# Side-chain substitutions in a minibinder against pea ALFIN-LIKE

The site on the PHD finger protein ALFIN-LIKE from Pisum sativum posed a problem of mixed chemistry. Its helices presented aromatic and aliphatic side chains alongside charged ones, so a binder had to cover an uneven, oily surface while accommodating the polar groups around it. All structures and binding outcomes described here were computed, and none was measured.

Target sequence: MEDKLTQPNNATISQKPTTAIKELQIIMKLTTNFFVPVFGDFKGRRAGLIKTLTTDVEDFYNQCDPDKEDLCLYGFPSEQWEVNLPAEEVPPELPEPVLGINFARDSMPEKDWLSLVVVHSDSWLLAIAYYFGARFGFDNLTGDAFSV

Starting minibinder, 75 residues: MKNLSEEQKKLYILLEEIKEEFEKKAKSKKMKKFLKDVVERMRSVLKSKFSSKQQLFALAIDYSELKEFFKEENQ

Modelled complex:
């Protein structure tokens, strides 16, 4: 009395067609000329920002001086970070980092402040990726995949 | 309980399918931690003020990041 076929393991049950992932993969292939560069930009900026929480945390903390003007944390595709005043010549609708992260630095424990910076930086990274994706036409292709 | 649009329902299904795919592949504590953090980010994106198309793009980014991380960890 073998039950191999009557009691499939969880992997077999989980292997039913993953329609939503298949639709995503189709969209990504149709947008390869746009998605690949945007993902590369995202990865570079994220790698730069991770340094502020790891190898460069002491330098980052010291640069976020509460007595200075409003400071922003930028990540760049070159895997570098910068704390600076807001950029002066910004393309219309380009997402900007949270302004004035330095003002809260000394109003809470360092760990809590760094966690807040992480939340803001993650939100900014996604907004930047979306900005470039929309400009490169990702929206037009995704509408077909989810409109039906 | 909020009423979800059909587009939002599809995005939550996508999130769960991504989670399930990588749960099967997550063999180390490091991989499981990374997956947990990315899934939490995906859930936050779906609760955000972003449009459904913006949210789909963000999940595409997260899916690609998971694929790269798991590929590197299995080498």

The binder met the target mainly through helices 1 and 3. Each trial made one substitution in the incumbent, the best design up to that point, and was judged against it.

## Trial 1: R41Y

R41Y, in binder helix 2, was predicted to destabilize the complex. The arginine had lain near target R46, so removing a like charge might have seemed useful. However, the tyrosine variant could not be placed reliably on the target, and the contacts did not explain why. The starting design remained the incumbent.

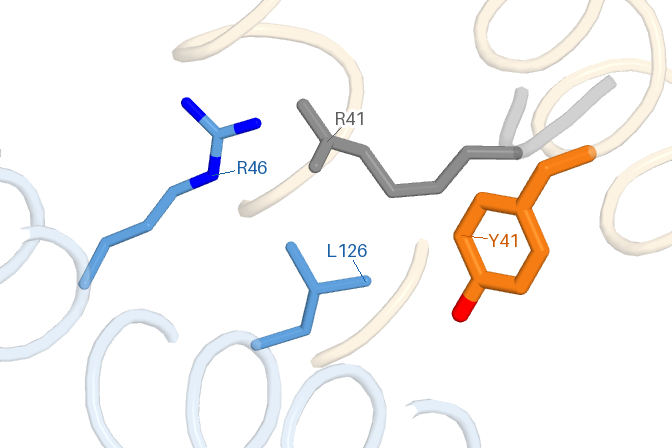
R41Y laid onto the earlier design's pose, with the old side chain in gray, the new one in orange and target R46 and L126 in blue. These views use one predicted model apiece and draw its polar contacts as dashes; the description keeps to bonds found in a majority of the models.

## Trial 2: Q54A

Predicted binding was essentially unchanged by Q54A in helix 3. Glutamine had rested against target Y130, and alanine still did, which suggested that the amide added little here. The substitution was not carried forward.

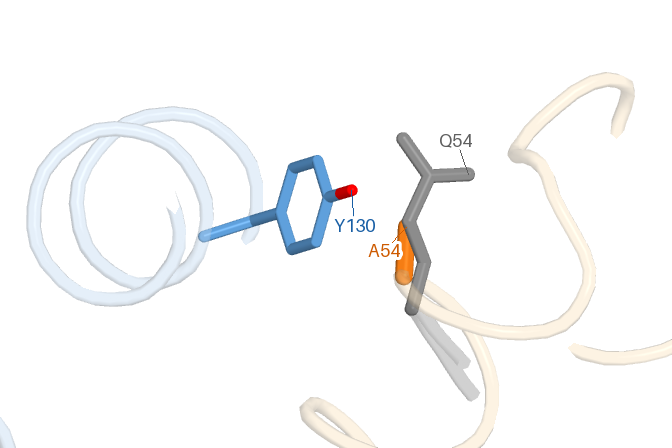
Q54A beside target Y130.

## Trial 3: I61L

I61L, in helix 3, improved predicted binding and gave a new incumbent. Both isomers touched the same aromatic cluster, target F35, F39 and F42. With partners and size unchanged, shape was the likely cause: leucine branches farther from the backbone and may have fitted the rings better. It is also generally more comfortable in a helix.

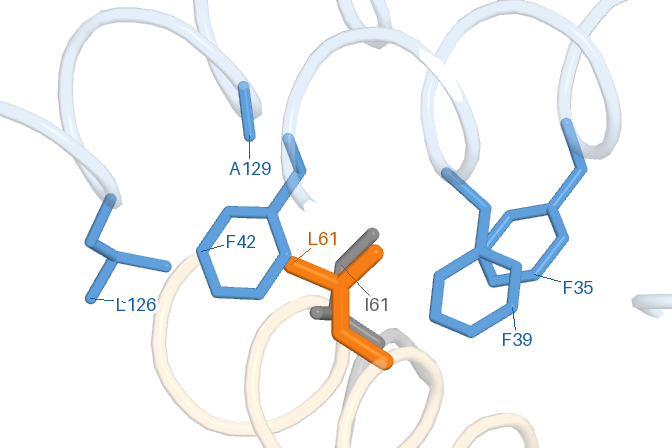
I61L among target F35, F39, F42, L126 and A129.

## Trial 4: L61V

At the same position, L61V was predicted to be harmful. Leucine had reached target F35, F39 and F42, whereas the valine variant had no dependable modelled position. Valine is shorter and, like isoleucine, branches next to the backbone, so both results fitted a preference for leucine's shape. Binder L61 was kept.

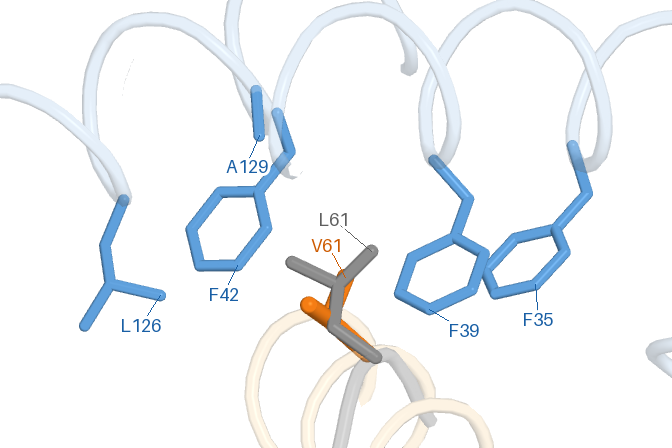
L61V with target F35, F39, F42, L126 and A129.

## Trial 5: L56Y

L56Y, in helix 3, was predicted to stabilize the complex greatly, and it joined I61L in the incumbent. Leucine had touched target T142 and F146. Tyrosine kept both, extended to target L24 and I27, and hydrogen-bonded to the L24 backbone. The longer, rigid side chain appeared to bridge two target helices.

The surroundings shifted too. Binder E7 and L11 gained contact with target F146, while binder K10 lost a hydrogen bond to that residue's backbone and binder Y63 lost contact with target I21. The gain therefore could not be assigned to any one interaction.

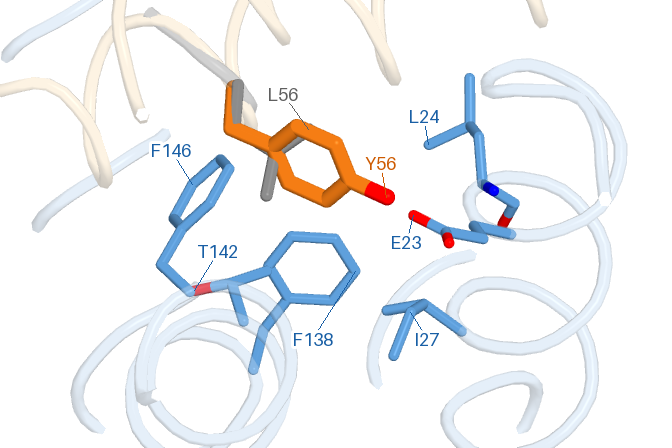
L56Y among target E23, L24, I27, F138, T142 and F146.

## Trial 6: K53L

Predicted binding was sharply reduced by K53L in helix 3, and the incumbent stood. The lysine had only grazed target Y130, D139, T142 and G143, yet the leucine variant yielded no trustworthy complex. A positive charge near the acidic D139 may have mattered, but such light contacts did not account for so large a loss.

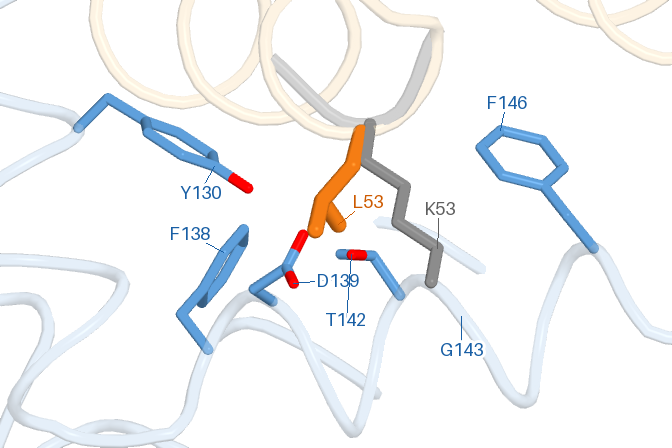
K53L laid onto the earlier pose, near target Y130, D139, T142 and G143.

## Trial 7: L14V

In helix 1, L14V was predicted to be very harmful and was set aside. Leucine had covered target A20, I21 and L24, and with valine the binder's placement became uncertain. Valine is also nonpolar, so it probably lacked the reach or helical preference that this patch required.

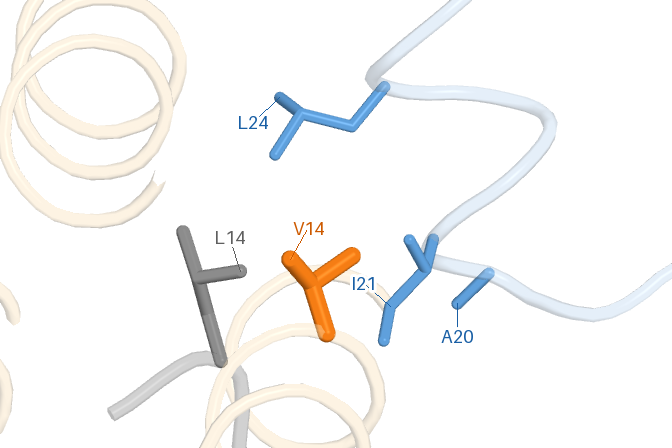
L14V facing target A20, I21 and L24.

## Trial 8: Y63V

Y63V, in helix 3, was predicted to destabilize the complex severely. The tyrosine had lain against target L24, Q25 and M28 and formed a hydrogen bond with Q25. No reliable arrangement emerged with valine, plausibly because it removed both the broad ring and the hydroxyl. The incumbent kept Y63.

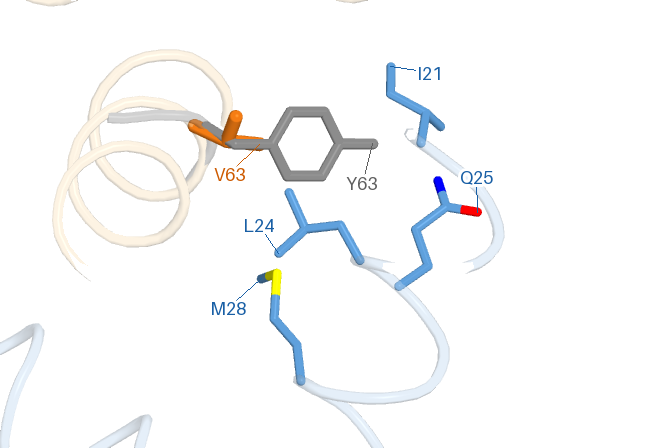
Y63V overlaid on the earlier pose, with target I21, L24, Q25 and M28.

## Trial 9: Y63N

A polar substitution at that position, Y63N, greatly reduced predicted binding and was also dropped. The variant gave no credible complex in which to look for tyrosine's contacts with target L24, Q25 and M28. Asparagine can form hydrogen bonds, but it was probably too short and polar to cover that surface.

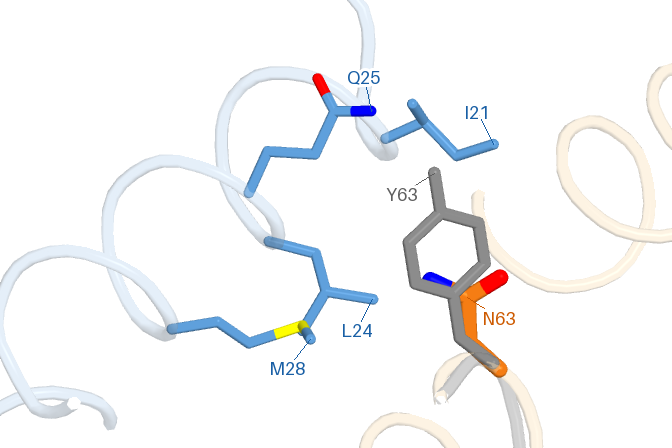
Y63N laid onto the earlier pose, beside target I21, L24, Q25 and M28.

## Trial 10: I18S

I18S, in helix 1, was predicted to do substantial harm, leaving the incumbent as it was. Isoleucine had made a nonpolar contact with target I21, and the serine variant could not be positioned with confidence. A small polar residue likely left I21 less covered and may also have weakened the binder's helix.

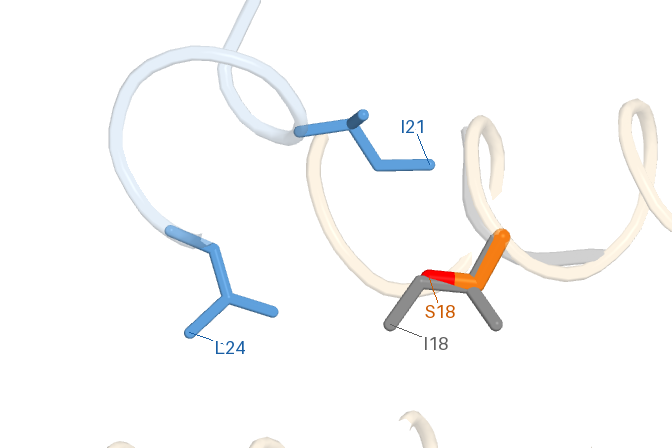
I18S overlaid on the earlier pose, near target I21 and L24.

## Trial 11: Y63H

Predicted binding fell steeply with Y63H in helix 3, so tyrosine stayed. Histidine offered both a ring and hydrogen-bonding groups in place of the side chain that met target L24, Q25 and M28, but its complex remained ill defined. Together with valine and asparagine, it suggested that the position depended on tyrosine's length and broad nonpolar face. No variant isolated the hydroxyl's contribution.

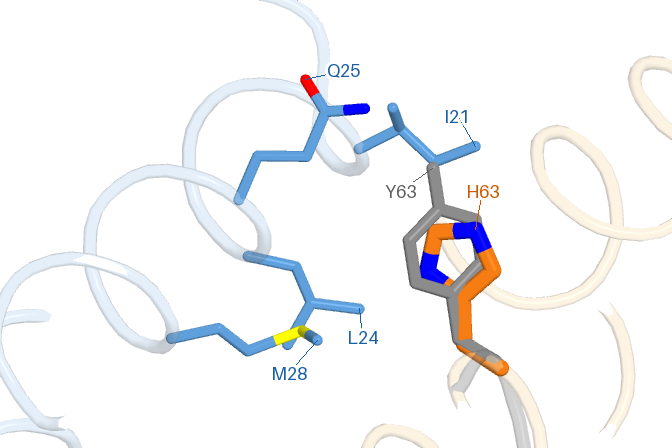
Y63H laid onto the earlier pose, with target I21, L24, Q25 and M28.

## Trial 12: Y56A

Y56A, in helix 3, was predicted to destabilize the complex strongly and was not retained. Alanine touched only target T142, giving up the packing against L24, I27 and F146 and the hydrogen bond to the L24 backbone. Binder E7, L14 and Y63 picked up contacts with target S147, F146 and I21, respectively, but these apparently could not replace a ring spanning the two helices.

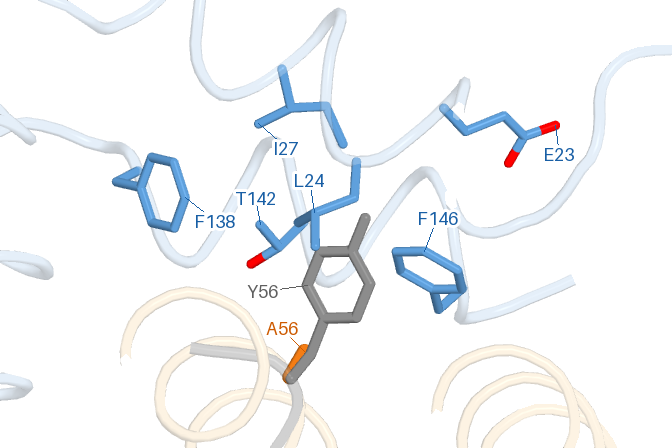
Y56A among target L24, I27, F138, T142 and F146.

## Trial 13: F57Y

Adding a hydroxyl through F57Y, in helix 3, was predicted to be highly harmful. Phenylalanine had occupied a pocket formed by target F35, V38, A129, Y130, G133 and F138. Tyrosine retained Y130, G133 and F138 but lost F35, V38 and A129. The largely nonpolar pocket probably had neither room nor a partner for the hydroxyl, which would have kept the ring from seating fully. Binder F57 remained.

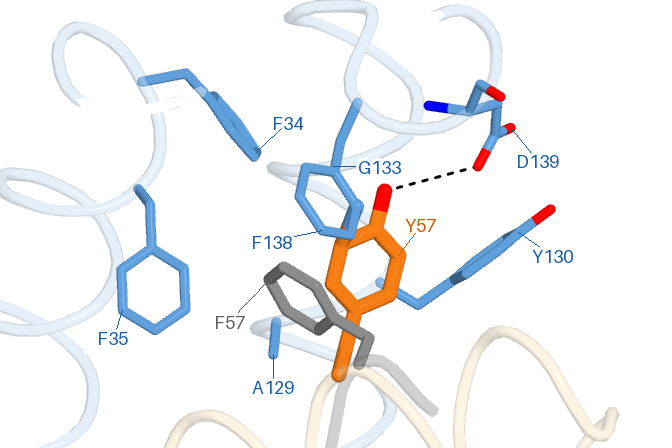
F57Y with target F35, A129, Y130, G133 and F138.

## Trial 14: E68M

E68M, late in helix 3, was predicted to be harmless but brought no clear gain, and the incumbent was kept. Glutamate had formed a salt bridge with target K43, whereas methionine only lay against it. Elsewhere, binder K53, Y56 and Y63 gained contacts with target Y130, F138 and I21, respectively, and Y56 lost its hydrogen bond to the target L24 backbone. Either the salt bridge was worth little, as is common for charges exposed to water, or the added packing offset its loss.

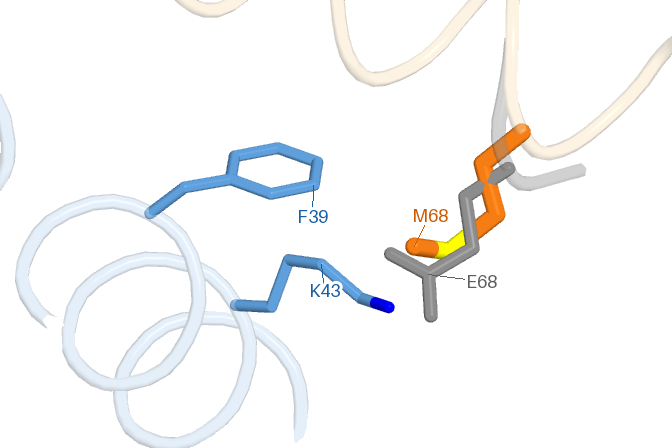
E68M beside target F39 and K43.

## Trial 15: Y56R

Y56R, in helix 3, caused a large reduction in predicted binding and was discarded. Tyrosine had fitted among target L24, I27, T142 and F146, while arginine produced no convincing bound structure. Length alone thus seemed insufficient: a flexible, charged side chain was likely a poor match for a mostly nonpolar space.

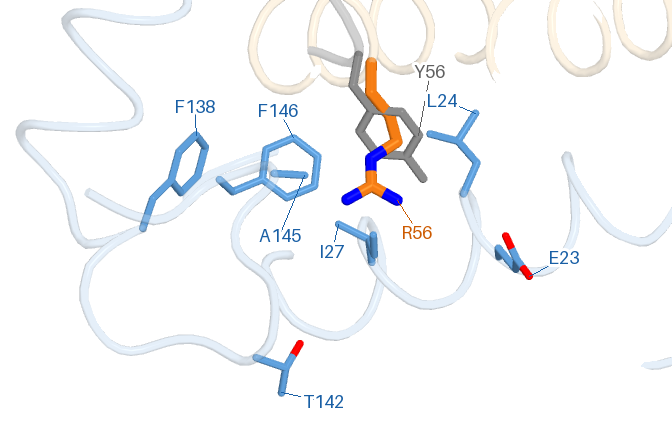
Y56R among target E23, L24, I27, T142 and F146.

## Trial 16: E6K

The charge reversal E6K, in helix 1, was predicted to be helpful and entered the incumbent. Glutamate had made no consistent contact with the target. Lysine hydrogen-bonded to the backbone of target F146 and lay against V148, plausibly securing the edge of the interface, since its amino group can donate a hydrogen bond to a carbonyl where a carboxylate cannot.

Binder S52, Y56 and Y63 also gained contacts with target F146, F138 and I21, respectively. Y56 lost its hydrogen bond to the target L24 backbone, as it had with E68M, which suggested that its packing mattered more than that bond.

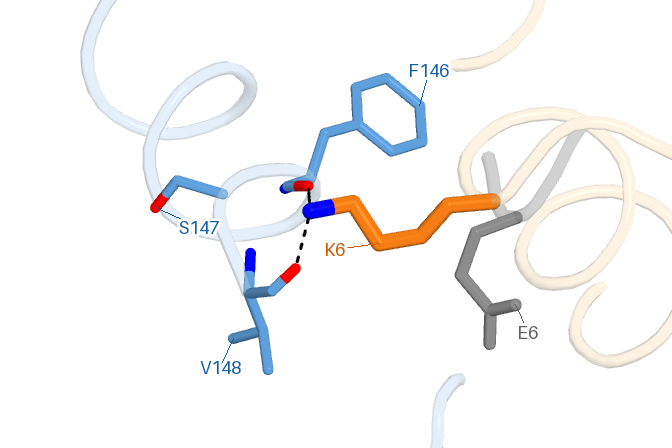
E6K beside target F146, S147 and V148.

## The resulting design

The best design combined E6K, L56Y and I61L. Its predicted binding was far better than that of the start, and its interface was modelled with confidence.

Final sequence: MKNLSKEQKKLYILLEEIKEEFEKKAKSKKMKKFLKDVVERMRSVLKSKFSSKQQYFALALDYSELKEFFKEENQ

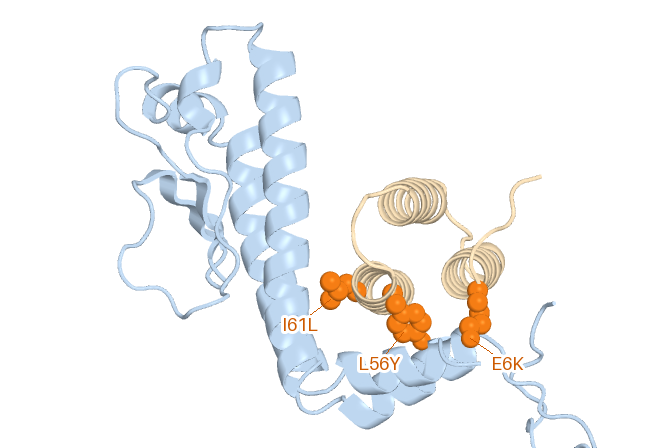
The whole final complex, with the target in pale blue, the binder in pale orange and the side chains that differ from the start as orange spheres.

## What this target wants from a binder

The predictions favored closely fitted aromatic and aliphatic side chains along binder helix 3. These were phenylalanine at 57 for the pocket around target V38 and A129, tyrosine at 56 spanning target L24 and F146, tyrosine at 63 over target Q25 and M28, and leucine at 61 against target F35, F39 and F42. On helix 1, they favored L14 and I18 to cover the patch around target I21, and lysine at 6 to reach the target F146 backbone.

Binder positions 54 and 68 tolerated the one alternative tried at each, whereas K53 and R41 were better kept despite their unpromising contacts. The predictions argued against smaller side chains at binder positions 14, 18, 56, 61 and 63, against arginine at 56, and against a hydroxyl on the ring at 57.